Reading the interface of a minibinder for a PLD phosphodiesterase domain

The target, a PLD phosphodiesterase domain-containing protein from Enterococcus italicus: MYELLKDNHEKVMMELAAEASHSIECMSPYVKKEVTTKLLSRKKTTTSISLITNPSLRNLLSDSLDSEALTSWLAANGHVYGHASLHAKIYLFDRQMGIITSANLTNGGLRNNLEYGILFDNTQLVQQVSNELDCLYQDSLTDKLTRTKVNELV

The starting binder, 70 residues long: HEVNGRLVVEPENAPLVEEMIIKYLQMAEDHKAALEASGNFDDEEADEENDAYIKSELKKDYERVKKLQQ

Folding the sequences together gives this model.
């Protein structure tokens, strides 16, 4: 099943987050508090959540990456990872449904901007994305962030 | 058929969309690496150029499938 997305990412994202029963895995270089709060409120309590982002000083100073968003992910017992070369916007739900898109986890990306994406559940493509996520979690250049480290970024 | 910014891909076009997904996964990594290897972009310039490129390609893909399914 494939659907092409135009300017409706928030509705799709929040529906998938609410339906997910095992995992929500996000890759986005920019992440803001409001979208994070909504995503966390929609997910089932038992669903695990993880984020790979780009916590550069430039992104934090430009307000593209919100440290309060990162602390919210960690407070929800989620995992947060930093990777300086991350530029993908990919969202994976239960490792069964994926979105590849131009939309970041921001109000701009999910609501306000015209963004484009592809929603898919093809098992082989989902497995390919899952393998890439697993490689990133284990990559020597990937930094697993703690609540202390995120608090020191402010 | 397009409803509320969601275009359901008809089965005859599924192989094309599968190619688009594979292209996107590979192209995002290749394009960024090429910009950095050129030495002509700093990290911020490469990020901005890569984001614009990916969005443009996804837009082209959307419009292509929409036209095929009209």
């Amino acid at each position: 099943m494939y659907e092409l997305l135009k300017d409706n990412h928030e509705k799709v994202m929040m529906e998938l987050a609410a339906e997910a029963s095992h995992s929500i895995e996000c890759m986005s270089p920019y992440v803001k508090k409001e979208v994070t709060t909504k995503l966390l409120s929609r997910k089932k309590t038992t669903t695990s959540i993880s984020l790979i982002t780009n916590p550069s000083l430039r992104n934090l100073l430009s307000d593209s990456l919100d440290s309060e968003a990162l602390t919210s992910w960690l407070a929800a017992n989620g995992h947060v990872y930093g990777h300086a070369s991350l530029h993908a916007k990919i969202y994976l739900f239960d490792r069964q449904m994926g979105i590849i898109t131009s939309a970041n986890l921001t109000n701009g990306g999910l609501r306000n901007n015209l963004e484009y994406g592809i929603l898919f559940d093809n098992t082989q493509l989902v497995q390919q994305v899952s393998n890439e996520l697993d490689c990133l979690y284990q990559d020597s250049l990937t930094d697993k962030l703690t609540r202390t480290k995120v608090n020191e970024l402010v | 058929h397009e409803v509320n910014g969601r275009l359901v891909v008809e089965p005859e076009n599924a192989p094309l969309v599968e190619e688009m997904i594979i292209k996107y996964l590979q192209m995002a990594e290749d394009h960024k690496a090429a910009l950095e290897a050129s030495g002509n972009f700093d990290d911020e310039e490469a990020d901005e150029e890569n984001d614009a490129y990916i969005k443009s390609e996804l837009k082209k893909d959307y419009e292509r499938v929409k036209k095929l399914q009209q």

The binder's short strand pairs with the target's backbone along Y2, L4 and K6. Its first helix covers target I100, I118, F120 and L125, and its second runs past target H87, K89 and Y116. Every structure and every verdict on binding here is computed, not measured.

Each mutant is made from the incumbent, the best design so far, and compared with it. Residues belong to the binder unless marked as the target's.

Problem. If E18F, D51R and Y62I were made, would predicted binding suffer?

Solution. Yes, severely, and no reliable pose emerges. E18 loses the group that hydrogen-bonds to target Y2, and Y62 loses the ring lying against target L4, L5, K6 and Y116. D51R may also turn a salt bridge with target K89 into repulsion.

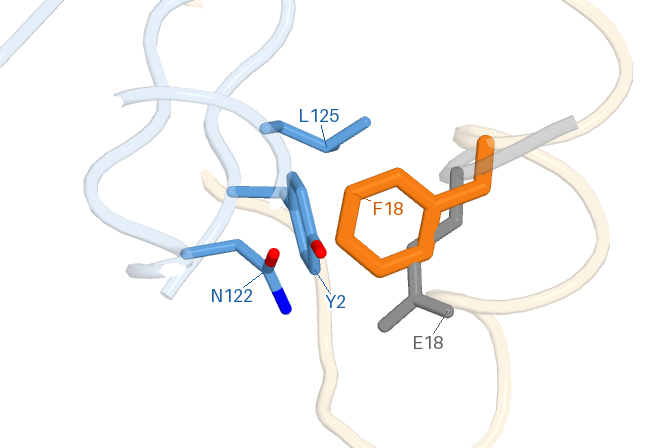
E18F overlaid on the incumbent's pose near target Y2 and L125, with the old side chain gray, the new orange and target residues blue. The close-ups each come from a single predicted structure, whose polar contacts are dashed; the text follows the consensus of the predictions, so the two can differ.

Problem. Determine whether L25N, L58T and Y62E together retain, exceed or fall short of the incumbent's predicted binding.

Solution. They fall far short, leaving placement uncertain. L25 in the first helix touches target I100 and V129, and L58 in the second touches target Y116 and I118. Polar replacements here and at Y62 probably suit these greasy surfaces poorly.

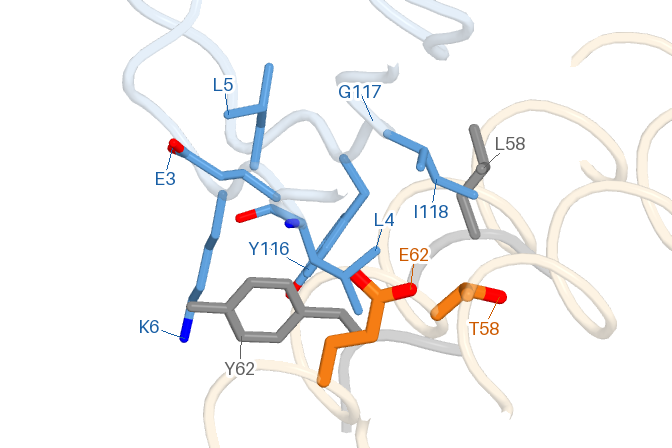
L58T and Y62E overlaid near target L4, Y116 and I118.

Problem. Is modelled binding impaired by L7V, V9R and K55Y?

Solution. Yes, badly, with no dependable pose. L7 and V9 pair with the target's backbone and rest on target L4. K55 forms a salt bridge with target E115, which uncharged tyrosine cannot replace.

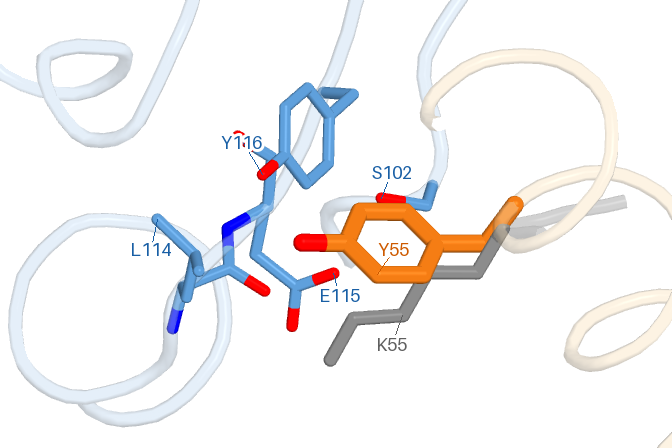
K55Y overlaid near target L114 and E115.

Problem. Sort the I21R, I22P, K59M mutant by prediction: stronger binder, weaker binder or no change.

Solution. Much weaker, with no settled pose. I21 nestles among target Y2, I100, I118, F120 and L125, where a charge is probably costly. Proline may distort the helix beside target L125, while K59M alters a contact with target Y116.

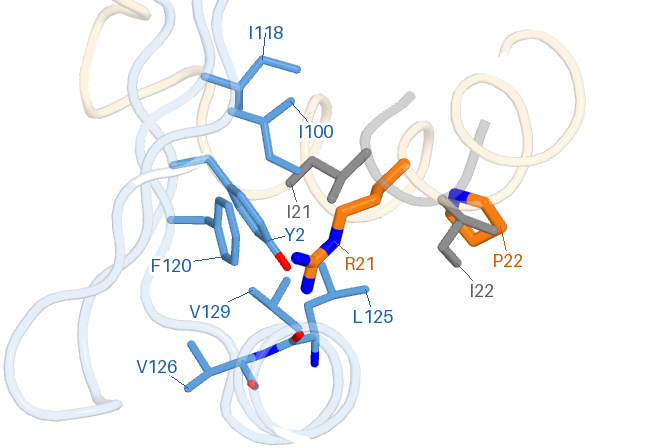
I21R and I22P overlaid near target I100, F120 and L125.

Problem. Would K55M, L58K and V65T hurt predicted binding?

Solution. Yes, greatly, and the complex cannot be modelled confidently. The second helix gives up its charge partner for target E115, puts a charge where leucine met target I118, and brings a hydroxyl toward target L4. Any of these could contribute.

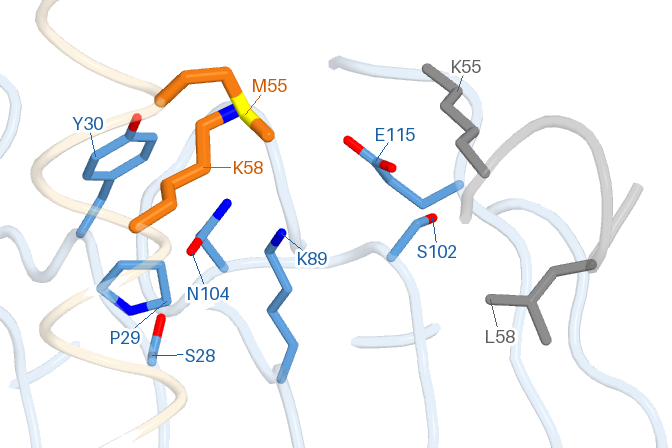
L58K and K55M overlaid near target K89, S102 and E115.

Problem. Does the L7M, E18V, Y62I mutant retain, exceed or fall short of the incumbent's computed binding?

Solution. It falls far short and lacks a trustworthy pose. Hydrophobic replacements are evidently not enough: valine cannot hydrogen-bond to target Y2 as E18 does, and methionine and isoleucine may fit differently around target L4.

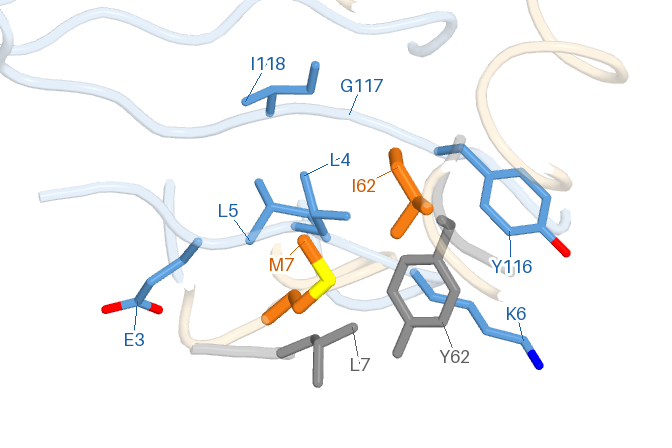
Y62I and L7M overlaid near target L4, K6 and Y116.

Problem. Do R6G, V17F and L58F impair predicted binding?

Solution. Yes, heavily. G6 makes a backbone hydrogen bond to target E3, but the arginine's salt bridges to target E3 and E15 vanish. F17 loses V17's contact with target Y2, and F58 trades target S102 for I100. I21 also leaves target I100 and F120, suggesting that the added bulk shifts the first helix.

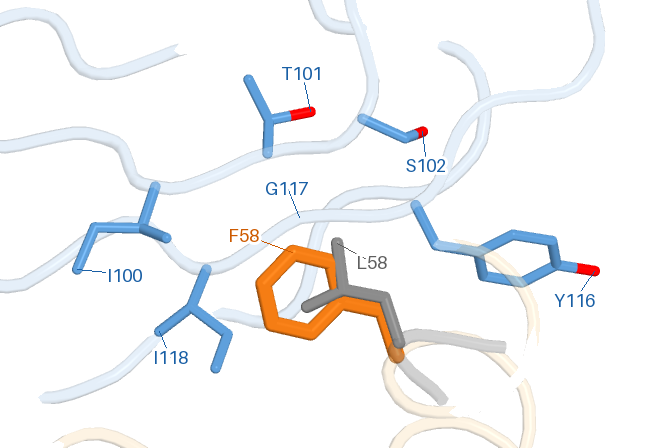
L58F with target I100, Y116 and I118.

Problem. Classify G5W, V9L and E18I together as predicted stronger, weaker or unchanged.

Solution. Far weaker, without a credible pose. G5 sits in a loop, hydrogen-bonded to the backbone of target K6, and may need glycine's flexibility. The other edits enlarge V9 beside target Y2 and remove E18's hydrogen bond to that tyrosine.

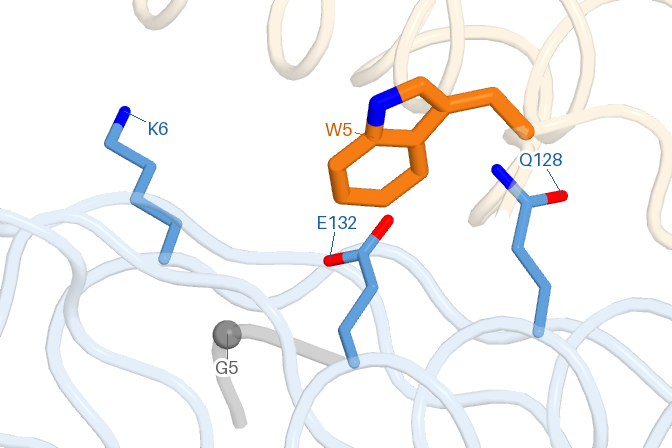
G5W overlaid near target K6.

Problem. If V8N, D43Q and V65R were made, would modelled binding suffer?

Solution. Yes, sharply, and placement becomes unreliable. V8 rests on target E3, while loop residue D43 only grazes target R58. Replacing V65 with a long, charged side chain against target L4 is a plausible cause, though it is not tested alone.

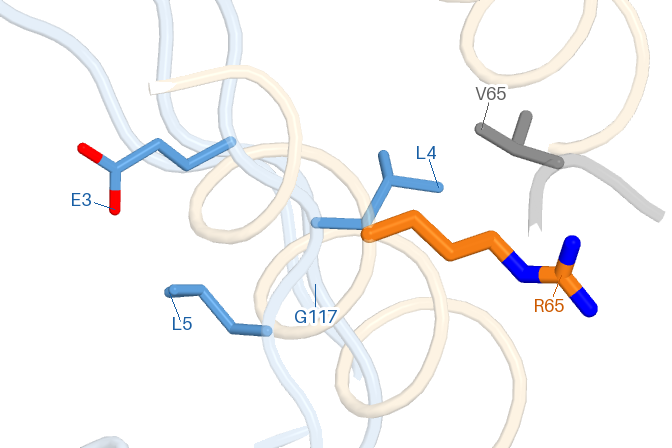
V65R overlaid near target L4 and L5.

Problem. Determine how G5A, L7H and Y62L together compare with the incumbent in predicted binding.

Solution. They fall far short, with no convincing pose. All affect the target's L4 to K6 stretch, which may favor glycine's flexibility, L7's nonpolar surface and Y62's broad ring.

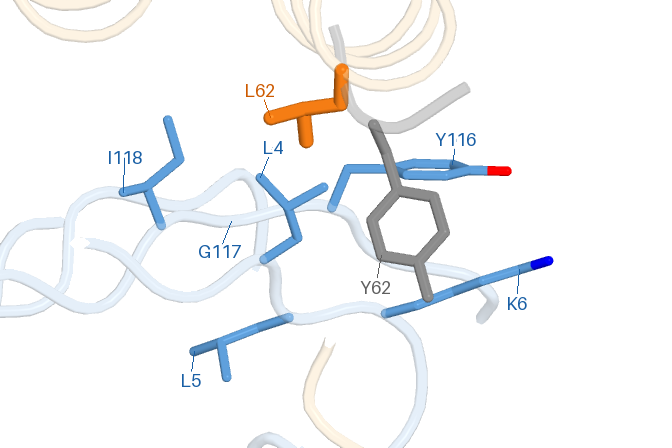
Y62L with target L4, L5, K6 and Y116.

Problem. Is computed binding impaired by K23L, K32R and L35K?

Solution. Not at all; it is greatly enhanced, and this mutant becomes the incumbent. In the first helix, K32 touched target H87, whereas R32 reaches target H83, S85 and L136 and forms a salt bridge with target E132. K35 adds contact with target S85, while position 23 stays off the interface. V17 and M20 also gain target I118, though I22 leaves target L125. Arginine's reach plausibly helps, but the edits share the credit.

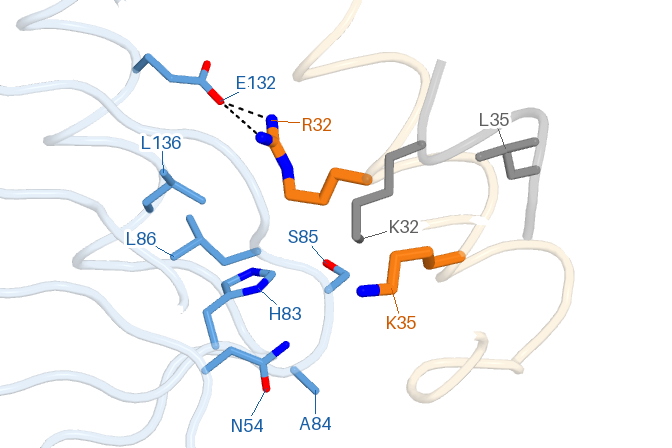
K32R and L35K near target S85, E132 and L136, with the old binder overlaid on the new pose.

Problem. Sort the N4G, V8A, E29R mutant by prediction: stronger, weaker or no change.

Solution. Stronger, so these edits are carried forward too. E29 had no steady contact, but R29 forms a salt bridge with target E132, and E44 gains one with target R58 as D47 loses its own. G4 gives up a hydrogen bond to target N8, and A8 only brushes target Y2 and E3. Better charge matching may outweigh those losses.

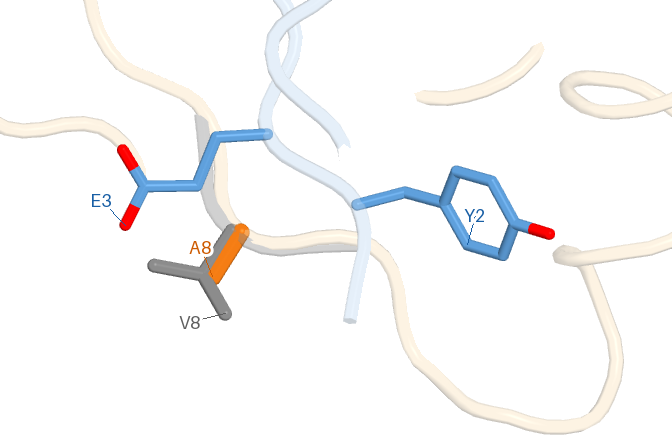
V8A with target Y2 and E3.

Problem. Would E44A, L58I and E63Y hurt predicted binding?

Solution. No, it holds about steady, and the incumbent stays. A44 still touches target R58 but loses the salt bridge. I58 keeps target T101 and Y116, exchanging target I118 for G117. Y63 leans on target Y116, which E63 only skimmed, and hydrogen-bonds to target K6. Gains and losses may cancel.

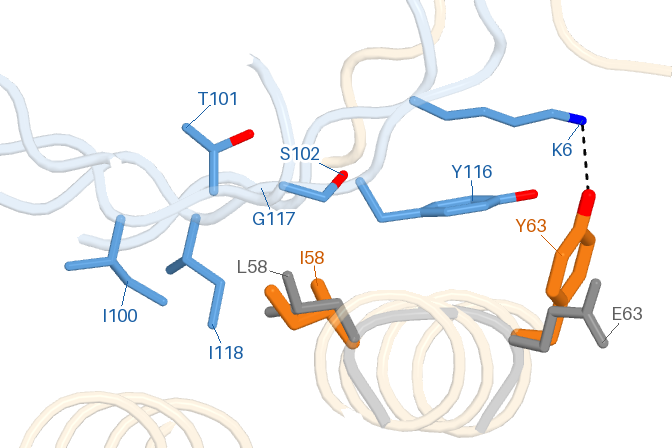
L58I and E63Y with target K6, Y116 and I118.

Problem. Do Y24Q, E44D and N50Y together retain, exceed or fall short of the incumbent's modelled binding?

Solution. They fall far short, and no firm pose results. Y24 lies against target I90 and I100 while hydrogen-bonding to the backbone of target K89 and T101, a double role glutamine probably cannot fill. E44D shortens the partner of target R58, and N50Y adds bulk near target H87.

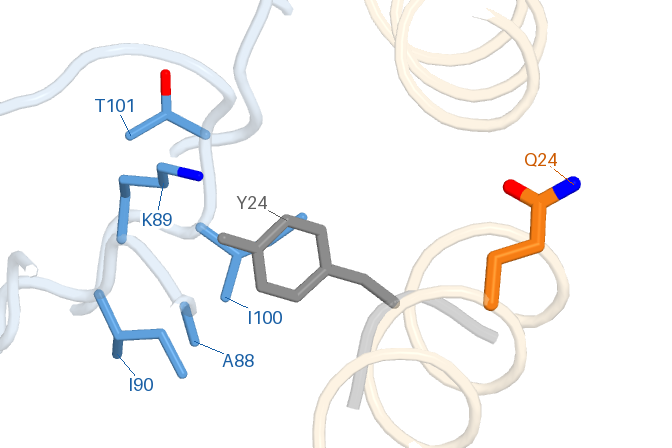
Y24Q overlaid near target K89, I100 and T101.

Problem. Is predicted binding impaired by E2S, V9F and L58F?

Solution. Yes, severely. Position 2 makes no steady contact either way. F9 still touches target Y2 but loses V9's backbone hydrogen bond to it and its contact with target L4. F58 trades target T101 for I100, and V17 leaves target I118. The rings may be too bulky.

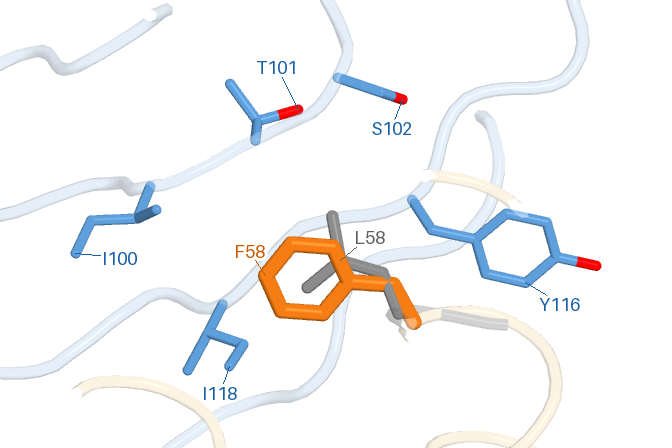
L58F with target I100, T101 and I118.

Problem. Classify E18W, I21L and R29H together as predicted stronger, weaker or unchanged.

Solution. Much weaker, with the pose in doubt. The edits remove the carboxylate that bonds to target Y2, reshape the side chain against target I100 and F120, and probably forfeit the salt bridge from position 29 to target E132.

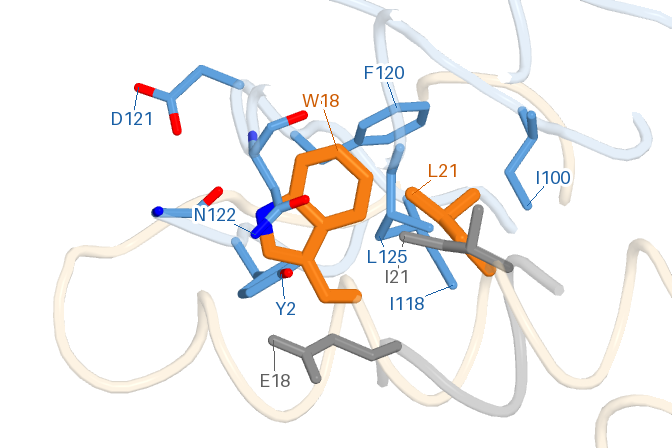
I21L and E18W overlaid near target Y2, F120 and L125.

Problem. If A14V, H31Y and L58F were made, would computed binding suffer?

Solution. Yes, greatly, leaving no reliable pose. Larger side chains may crowd target Y2 at position 14, target H87 at 31, and target Y116 and I118 at 58. Every mutant containing L58F fares badly, although none isolates it.

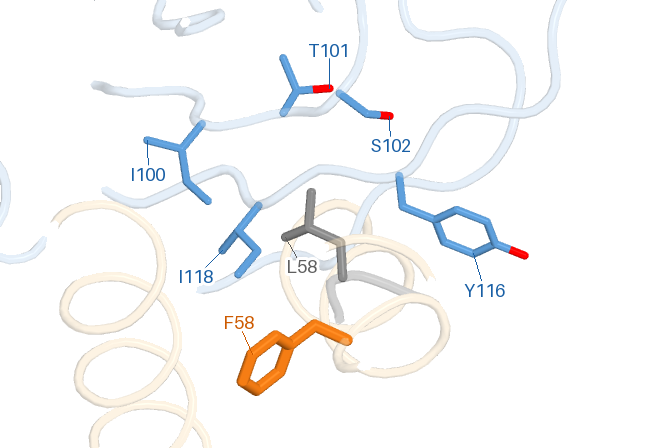
L58F overlaid near target T101, Y116 and I118.

The best design carries N4G, V8A, K23L, E29R, K32R and L35K. It has a confidently modelled interface and is predicted to bind far better than the start.

Its sequence: HEVGGRLAVEPENAPLVEEMIILYLQMARDHRAAKEASGNFDDEEADEENDAYIKSELKKDYERVKKLQQ

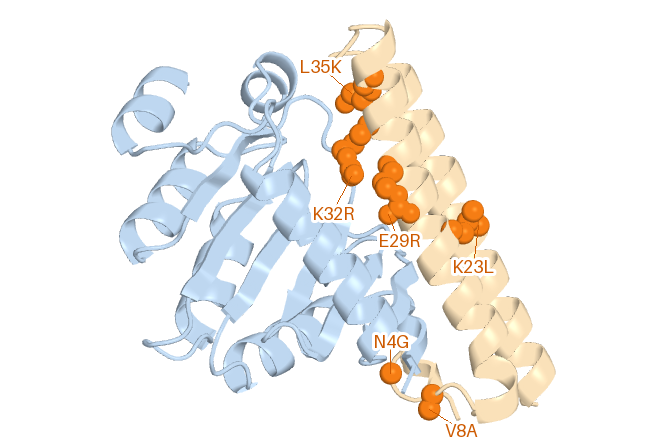
The whole final complex, with the target pale blue, the binder pale orange and the changed side chains as orange spheres.

The predictions favor keeping G5, L7 and V9 paired with the target's strand, and a snug nonpolar layer of V17, I21, L25, L58 and V65 over target L4, I100, I118 and V129. They favor E18's hydrogen bond to target Y2 and tyrosines at 24 and 62. Around the rim they favor complementary charges: R6 for target E3 and E15, R29 and R32 for target E132, D51 for target K89, and K55 for target E115.

Since edits always come in groups, individual preferences remain inferences. The predictions argue against charge or extra bulk in the nonpolar layer, proline in the first helix, and disrupted strand pairing. The gains they favor come from keeping that core intact while adding basic side chains toward target E132 and S85.